The target is a low-complexity protein from Cyanophyceae.

Target sequence: MDAKEFLQIYRTGRKVFSNAALVGVDLQAIDLHKVDFSHALMSKANLANAKLCRANLTGADLSYANLNSADLHRANLRHANLKGADLRKADLRGADLRGANLSWANLQEALFDGAQMTNANLYNAKT

Starting nanobody, numbered sequentially along the chain: QVQLQESGGGLVQAGGSLRLSCAASGNISGLSLMGWYRQAPGKEREFVAAILRSGQAAYADSVKGRFTISRDNAKNTVYLQMNSLKPEDTAVYYCASLNGGYWGQGTQVTVSS

Folding the sequences together gives this model.
């Protein structure tokens, strides 16, 4: 599913896209609040400046995704794969990162107040 | 600007304990995610433990159950209690502010067999 196809469906009011194939999709700056991307394949997706507050990203593959300045406030990221993701300036306040893979992620200037991160993997997170 | 200073390293026998401290100074607004990394000779730096201002912590699998990270927010200090030390824990241990991009100079921990 490419970005044009996704947006056509999304604009009808559909919020559930669990297990969707969205590899490399460009959804930058899109309002995706409360979207269900659980277990979605979103490696290398461009989500810079996207509004993902309260989104369900449980088990999603976001490896190498661009999440620079994304609003992930209170998002559910349990067991998400964020390996190598760009999270610079991302708002992760109140996010659930338990069991997430943040290895090699760039966390500079990200906000974490109120986040949960038990069992998160932070191997070689960029500083 | 933030400066991080580690202390508490040293030589200890296997099975022993050490407690590392990391004192932070300067502007601390970026210190919400603090942690410890370590680097043994000839190896890449590896994650040891991290702690949020709230006290929520995460650990590398190799140290779970043996190491405990904690922090005293009033003193801007992070601690690493290291119990049941093994020779493979031998490394320079670095305090870091992961979201602020600051690193200490490191403190040597040497565990003899």
């Amino acid at each position: 599913m490419d970005a044009k196809e996704f947006l056509q469906i999304y604009r009808t009011g559909r919020k559930v896209f669990s297990n969707a194939a969205l590899v490399g999709v460009d959804l930058q700056a899109i309002d995706l609040h409360k979207v269900d991307f659980s277990h979605a394949l979103m490696s290398k997706a461009n989500l810079a400046n996207a509004k993902l507050c309260r989104a369900n990203l449980t088990g999603a593959d976001l490896s190498y995704a661009n999440l620079n300045s994304a609003d992930l406030h209170r998002a559910n990221l349990r067991h998400a794969n964020l390996k190598g993701a760009d999270l610079r300036k991302a708002d992760l306040r109140g996010a659930d990162l338990r069991g997430a893979n943040l290895s090699w992620a760039n966390l500079q200037e990200a906000l974490f107040d109120g986040a949960q991160m038990t069992n998160a993997n932070l191997y070689n997170a960029k500083t | 600007q933030v400066q991080l200073q580690e202390s508490g390293g040293g030589l200890v026998q296997a099975g022993g304990s050490l407690r590392l401290s990391c004192a932070a100074s300067g502007n601390i607004s970026g210190l919400s995610l603090m942690g410890w990394y370590r680097q043994a000779p000839g190896k890449e730096r590896e994650f040891v433990a991290a702690i949020l201002r709230s006290g929520q912590a995460a650990y590398a699998d190799s140290v779970k159950g043996r190491f405990t990270i904690s922090r005293d927010n009033a003193k801007n200090t992070v601690y690493l209690q290291m119990n049941s030390l093994k020779p493979e824990d031998t490394a320079v241990y670095y305090c870091a502010s992961l979201n602020g991009g600051y690193w200490g100079q490191g403190t040597q921990v040497t565990v003899s067999s």

Every structure here is predicted, and every statement about binding is drawn from those predictions rather than from measurement.

## Mutant 1: p.Ile51Leu/p.Ser54Gly

In the binder's CDR2 loop, Ile51 grazes target Met117 and Ser54 grazes target Ala115. The mutant underperforms the parent sequence in silico and is set aside. It has no reliable placement on the target. Moving a side-chain branch and adding a flexible glycine may alter the loop's shape, but such faint contacts do not explain the loss.

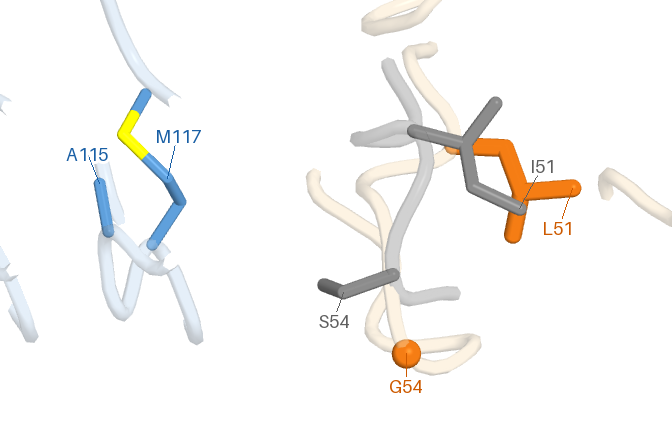
The p.Ile51Leu/p.Ser54Gly mutations near target Ala115 and Met117, with old side chains in gray, new ones in orange and target residues in blue. In every panel, a dashed line is a polar contact in that particular model; a bond that most other predictions lack is treated as absent in the text.

## Mutant 2: p.Leu33Val/p.Ala58Met

Leu33 in CDR1 rests against target Phe112 and Met117, while Ala58 in CDR2 lightly meets target Met117, Asn119 and Ala120. Together, the mutations are expected to reduce affinity. No dependable complex emerges. Valine may fall short of the hydrophobic pair, or methionine may need more room than alanine leaves.

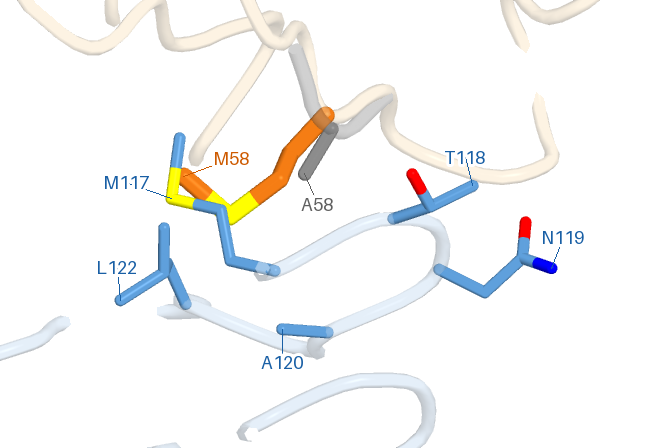
The p.Ala58Met mutation, overlaid on the parent's pose, with target Met117, Asn119 and Ala120.

## Mutant 3: p.Leu52Asp/p.Leu98Val

Binder Leu52 lies against target Phe112, Ala115 and Met117. Leu98 in CDR3 only skims target Leu107, Leu122 and Ala125 to Thr127. In silico, the mutant underperforms. Its binding mode is unresolved, but a likely cost is stripping water from a charged aspartate to place it on a nonpolar patch.

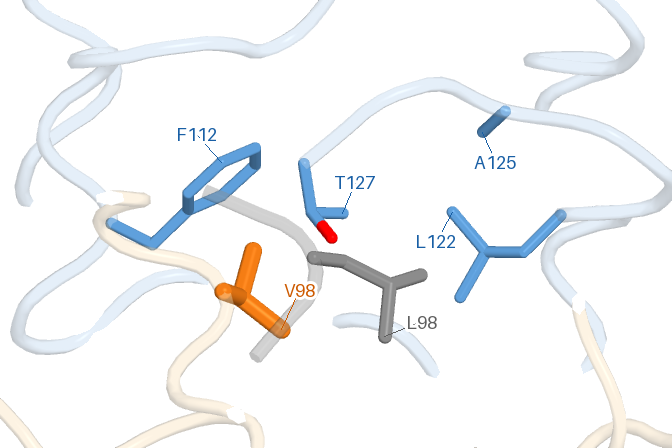
The p.Leu98Val mutation among target Phe112, Leu122, Ala125 and Thr127.

## Mutant 4: p.Leu33Glu/p.Ile51Leu

An acid replaces binder Leu33, the partner of target Phe112 and Met117, and leucine replaces Ile51 at the fringe of the same methionine. Reduced affinity is expected, and the new contacts cannot be assigned. Glutamate probably suits these hydrophobic neighbors poorly, although the mutation at position 51 may contribute.

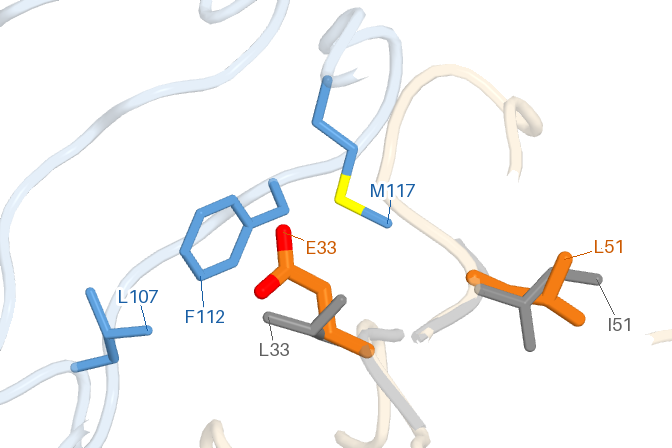
The p.Leu33Glu/p.Ile51Leu mutations, overlaid on the parent's pose, with target Leu107, Phe112 and Met117.

## Mutant 5: p.Ser54Thr/p.Ala58Asp

Binder Ser54 brushes target Ala115, and binder Ala58 sits just within reach of target Met117, Asn119 and Ala120. This pair underperforms in silico, with no well-defined complex. One possibility is that aspartate brings its charge too near target backbone carbonyls, to which it cannot donate a hydrogen bond.

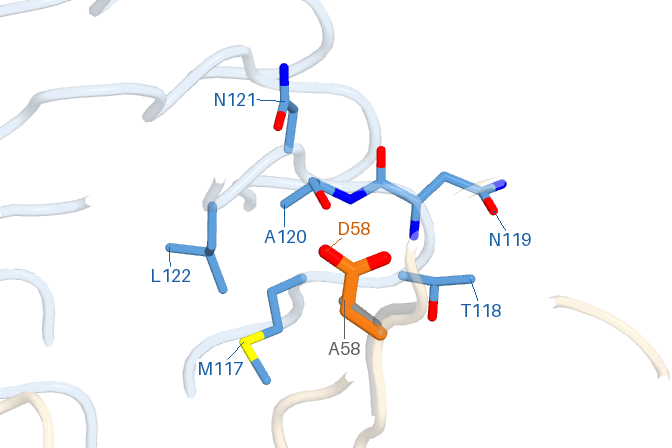
The p.Ala58Asp mutation, overlaid on the parent's pose, beside target Met117 through Leu122.

## Mutant 6: p.Ser32Arg/p.Leu33Met

In CDR1, Ser32 makes glancing contact with target Phe112 and Asp113, and Leu33 presses against target Phe112 and Met117. The mutations are expected to reduce affinity. Arginine could in principle pair with the aspartate, but no trustworthy structure supports this. Methionine is hydrophobic yet flexible, so it may be a poor substitute for leucine's branched shape.

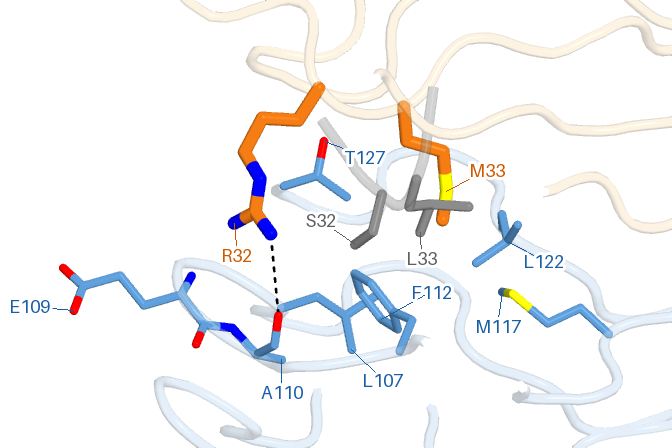
The p.Ser32Arg/p.Leu33Met mutations with target Glu109, Phe112, Met117 and their neighbors.

## Mutant 7: p.Ala57Pro/p.Gly101Ser

Ala57 in CDR2 lightly touches target Met117 to Asn119, and Gly101 in CDR3 grazes target Thr127. Against the parent sequence, still the starting nanobody, the mutant underperforms in silico. Its position on the target is uncertain. Both mutations restrict the backbone, which may matter more than the marginal contacts involved.

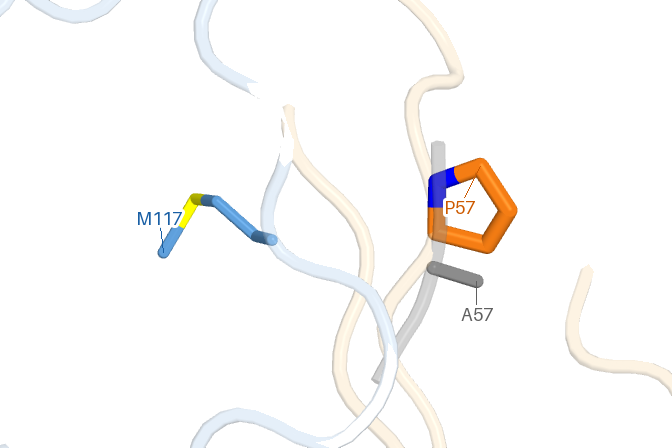
The p.Ala57Pro mutation near target Met117.

## Mutant 8: p.Ser29Arg/p.Ala58Ser

Ser29 in CDR1 has no persistent target contact, and binder Ala58 only brushes target Met117, Asn119 and Ala120. The mutant outperforms in silico and becomes the parent sequence.

Ser58 now forms a hydrogen bond to the backbone of target Ala120, whereas Arg29 finds no steady partner. The hydroxyl is the likelier source of the gain, since it adds a polar contact with little bulk, but neither mutation is tested alone.

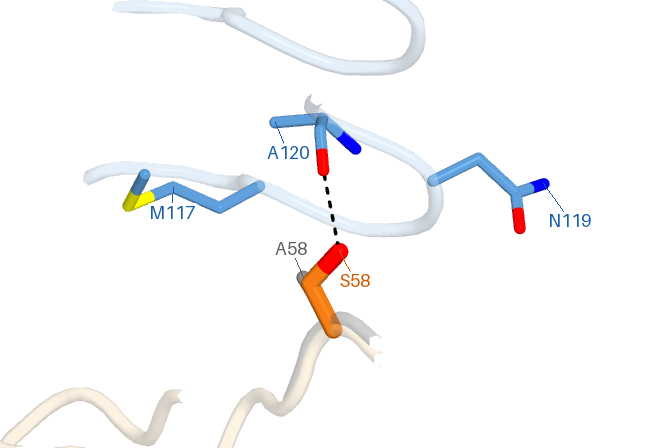
The p.Ala58Ser mutation beside target Met117, Asn119 and Ala120.

## Mutant 9: p.Ser54Thr/p.Ala57Met

Both binder residues are peripheral, with Ser54 skimming target Ala115 and Ala57 skimming target Thr118. The combination is expected to reduce affinity greatly and is not kept. No convincing complex is predicted, and the slight original contacts offer no explanation for so large an effect.

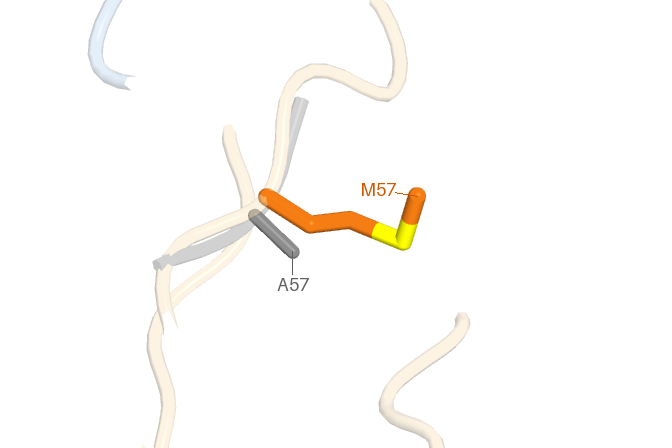
The p.Ala57Met mutation, with no target residue close enough to be drawn.

## Mutant 10: p.Leu33Phe/p.Ser58Asn

Larger side chains replace binder Leu33, which meets target Phe112 and Met117, and binder Ser58, which bonds to the backbone of target Ala120. In silico, the result underperforms by a wide margin and cannot be placed reliably. The ring may crowd the hydrophobic patch, or the longer amide may miss the hydrogen-bond geometry that serine achieves.

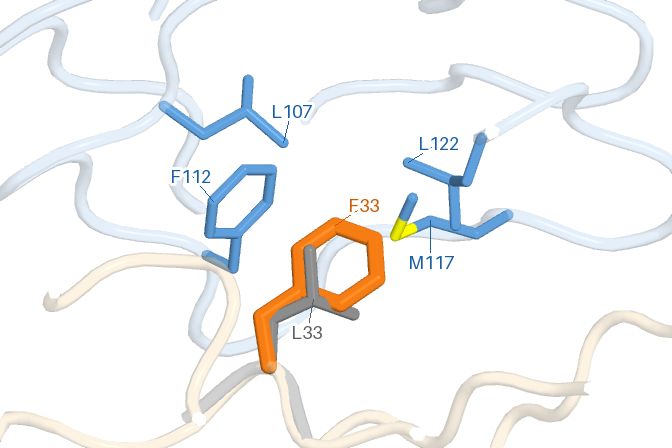
The p.Leu33Phe mutation, overlaid on the parent's pose, with target Leu107, Phe112, Met117 and Leu122.

## Mutant 11: p.Gln56Phe/p.Gly101Ala

In the parent sequence, Gln56 of CDR2 lies against target Gln116 and hydrogen-bonds to the backbone of target Met117. Binder Gly101 just reaches target Thr127. A large reduction in affinity is expected, and the interface is left undefined. Phenylalanine has no polar group to offer the target backbone, and even a methyl group may be unwelcome at position 101.

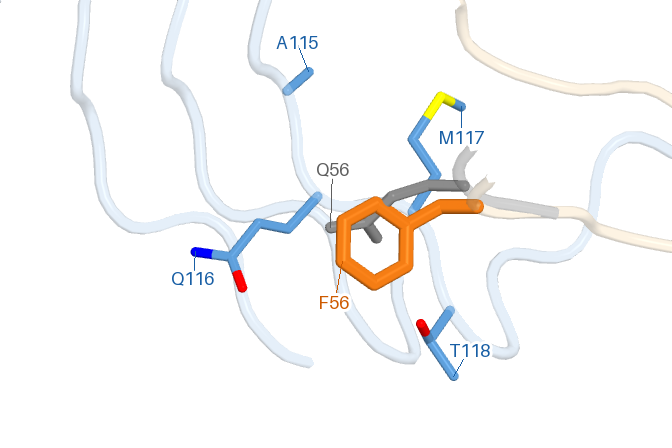
The p.Gln56Phe mutation alongside target Ala115 through Thr118.

## Mutant 12: p.Leu33Phe/p.Asn99Tyr

Asn99 in CDR3 pairs backbone to backbone with target Glu109, hydrogen-bonds to the backbone of target Ala110 and leans on target Phe112. Binder Leu33 meets that same ring and target Met117. This mutant severely underperforms in silico. With no settled structure to inspect, a reasonable inference is that the added rings crowd Phe112 and disrupt the hydrogen bonds beside it.

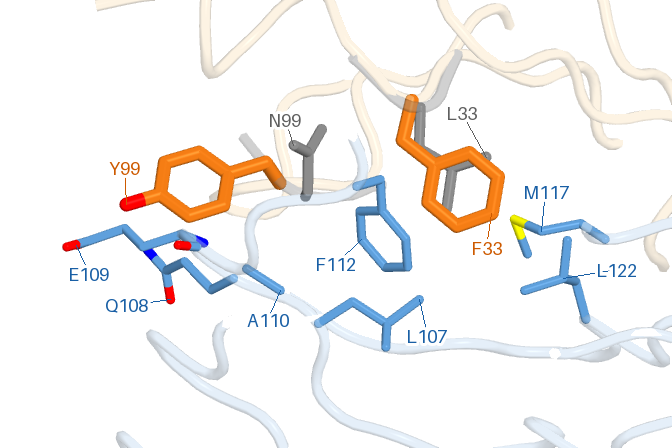
The p.Leu33Phe/p.Asn99Tyr mutations, overlaid on the parent's pose, with target Glu109, Ala110, Phe112 and Met117.

## Mutant 13: p.Leu52Ile/p.Ala57Met

Binder Leu52 covers target Phe112, Ala115 and Met117, while binder Ala57 grazes target Thr118. The mutations are expected to enhance affinity, and both enter the parent sequence.

Ile52 keeps the same hydrophobic partners, and Met57 only brushes target Met117 and Thr118. Nearby, binder Ser54 gains a hydrogen bond to the backbone of target Gly114, and binder Gln56 settles against target Gly114 and Ala115. The loop may therefore be seated more favorably. Met57 also appears in mutant 9, so its effect cannot be judged apart from its neighbors.

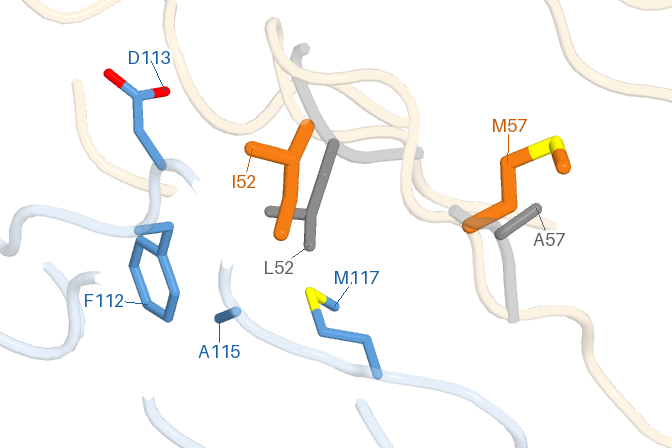
The p.Leu52Ile/p.Ala57Met mutations with target Phe112, Asp113, Ala115 and Met117.

## Mutant 14: p.Met57Leu/p.Asn99Leu

Binder Met57 has loose contact with target Met117 and Thr118. Binder Asn99 holds the target backbone at Glu109 and Ala110, beside Phe112. With leucine at both positions, the mutant underperforms markedly in silico and has no credible binding mode. Leucine is close to asparagine in size but lacks its amide, suggesting that polarity matters at position 99, though position 57 may share the blame.

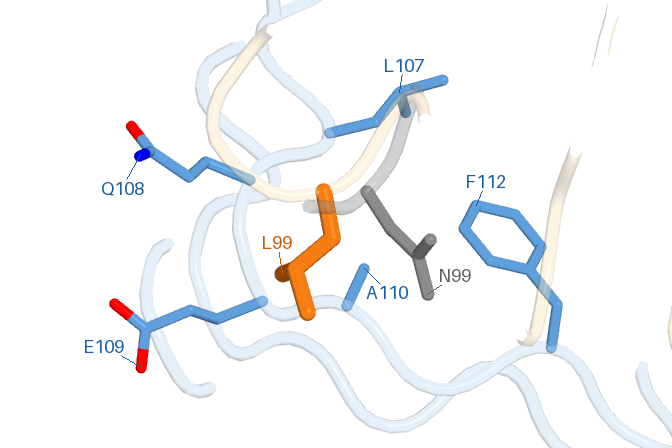
The p.Asn99Leu mutation, overlaid on the parent's pose, near target Glu109, Ala110 and Phe112.

## Mutant 15: p.Ser54Thr/p.Gln56Ser

Binder Ser54 hydrogen-bonds to the backbone of target Gly114, and binder Gln56 lies along target Gly114, Ala115 and Gln116. In silico, this pair outperforms the parent sequence and is carried forward.

Thr54 retains the hydrogen bond and adds packing against target Asp113 and Gly114, plausibly through its extra methyl group. Ser56 bonds to the backbone of target Met117, while binder Ser58 loses a bond it had to that residue. Short hydroxyl side chains seem to fit this stretch of backbone. Since Thr54 also occurs in mutants 5 and 9, any benefit from it probably depends on the surrounding loop.

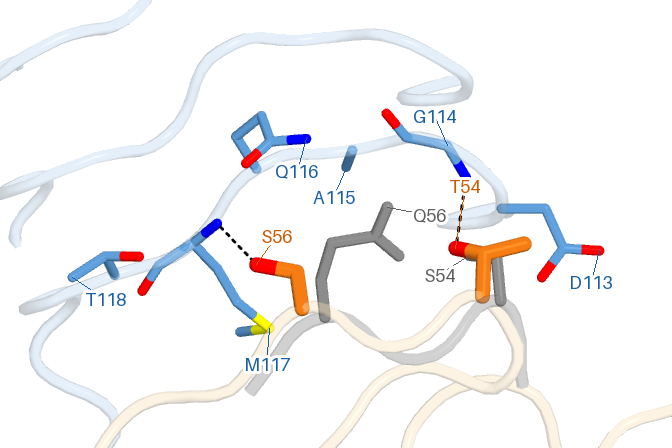
The p.Ser54Thr/p.Gln56Ser mutations along target Asp113 through Thr118.

## Mutant 16: p.Leu33Tyr/p.Asn99Pro

Binder Leu33 contacts target Phe112 and Met117, and binder Asn99 engages target Glu109, Ala110 and Phe112. These mutations are expected to reduce affinity sharply. No clear arrangement of the two chains results. Proline has neither a backbone NH nor a side-chain amide to donate hydrogen bonds, and tyrosine may be too bulky for leucine's place.

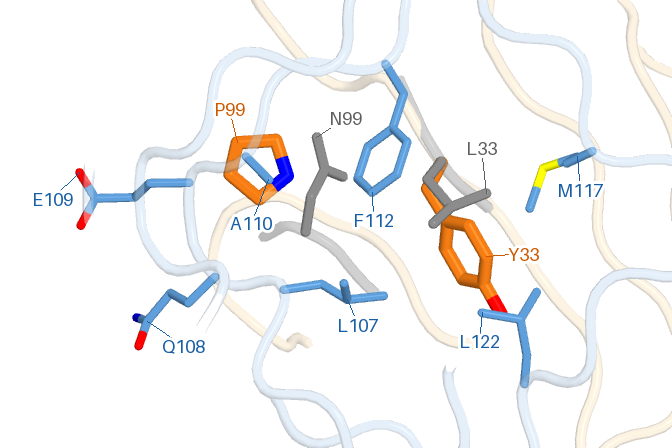
The p.Leu33Tyr/p.Asn99Pro mutations, overlaid on the parent's pose, with target Glu109, Ala110, Phe112 and Met117.

## Mutant 17: p.Ser56Leu/p.Asn99Phe

Both binder residues form hydrogen bonds to the target backbone, Ser56 at Met117 and Asn99 at Glu109 and Ala110. The mutant underperforms heavily in silico, and its contacts remain uncertain. Nonpolar replacements would probably cover backbone polar groups without satisfying them, a cost that extra hydrophobic surface need not repay.

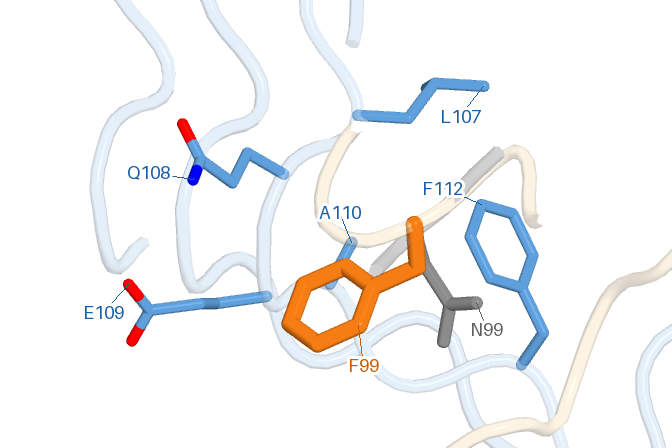
The p.Asn99Phe mutation, overlaid on the parent's pose, beside target Leu107 through Ala110 and Phe112.

## Mutant 18: p.Met57Arg/p.Gly101Tyr

Binder Met57 skims target Met117 to Asn119, and binder Gly101 lies at the edge of target Thr127. Greatly reduced affinity is expected, so the parent sequence stays. The prediction gives no dependable interface. Tyrosine may not fit where glycine does, but the light contacts cannot show which mutation is responsible.

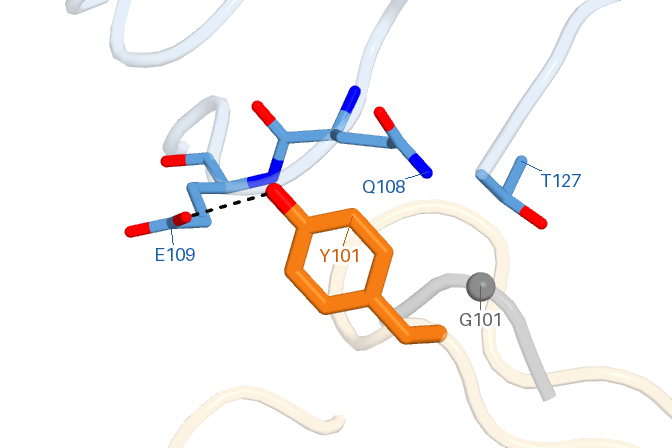
The p.Gly101Tyr mutation near target Gln108, Glu109 and Thr127.

## What the target favors

The best design is mutant 15, which carries p.Ser29Arg/p.Leu52Ile/p.Ser54Thr/p.Gln56Ser/p.Ala57Met/p.Ala58Ser. It far outperforms the starting nanobody in silico, and its interface is predicted with moderate confidence.

Final sequence: QVQLQESGGGLVQAGGSLRLSCAASGNIRGLSLMGWYRQAPGKEREFVAAIIRTGSMSYADSVKGRFTISRDNAKNTVYLQMNSLKPEDTAVYYCASLNGGYWGQGTQVTVSS

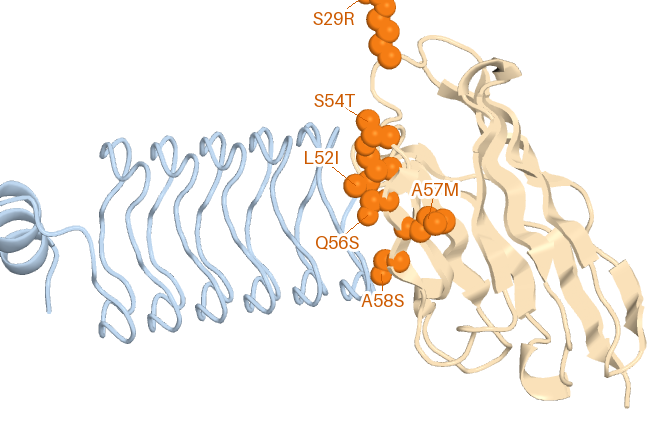
The final complex, with the target in pale blue, the binder in pale orange and side chains that differ from the start as orange spheres.

The predictions favor medium-sized, branched hydrophobic side chains over target Phe112 and Met117, supplied by binder Leu33 and Ile52. Around them, they favor compact polar residues that bond to the target's loop backbone: binder Thr54 to Gly114, Ser56 to Met117, Ser58 to Ala120, and Asn99 to Glu109 and Ala110.

Positions left untested complete the modelled interface. Binder Arg53 forms a salt bridge with target Asp113. In the framework, Tyr37 bonds to the backbone of target Leu122 and Phe47 rests against that residue, while Glu44 and Lys64 hydrogen-bond to target Tyr123 and Asn119, respectively.

Because the mutations come in pairs, advice on any single position is tentative. The predictions favor keeping binder Leu33, Asn99 and Gly101, and avoiding acids against the hydrophobic patch, large nonpolar residues at position 56, and side chains larger than serine at position 58.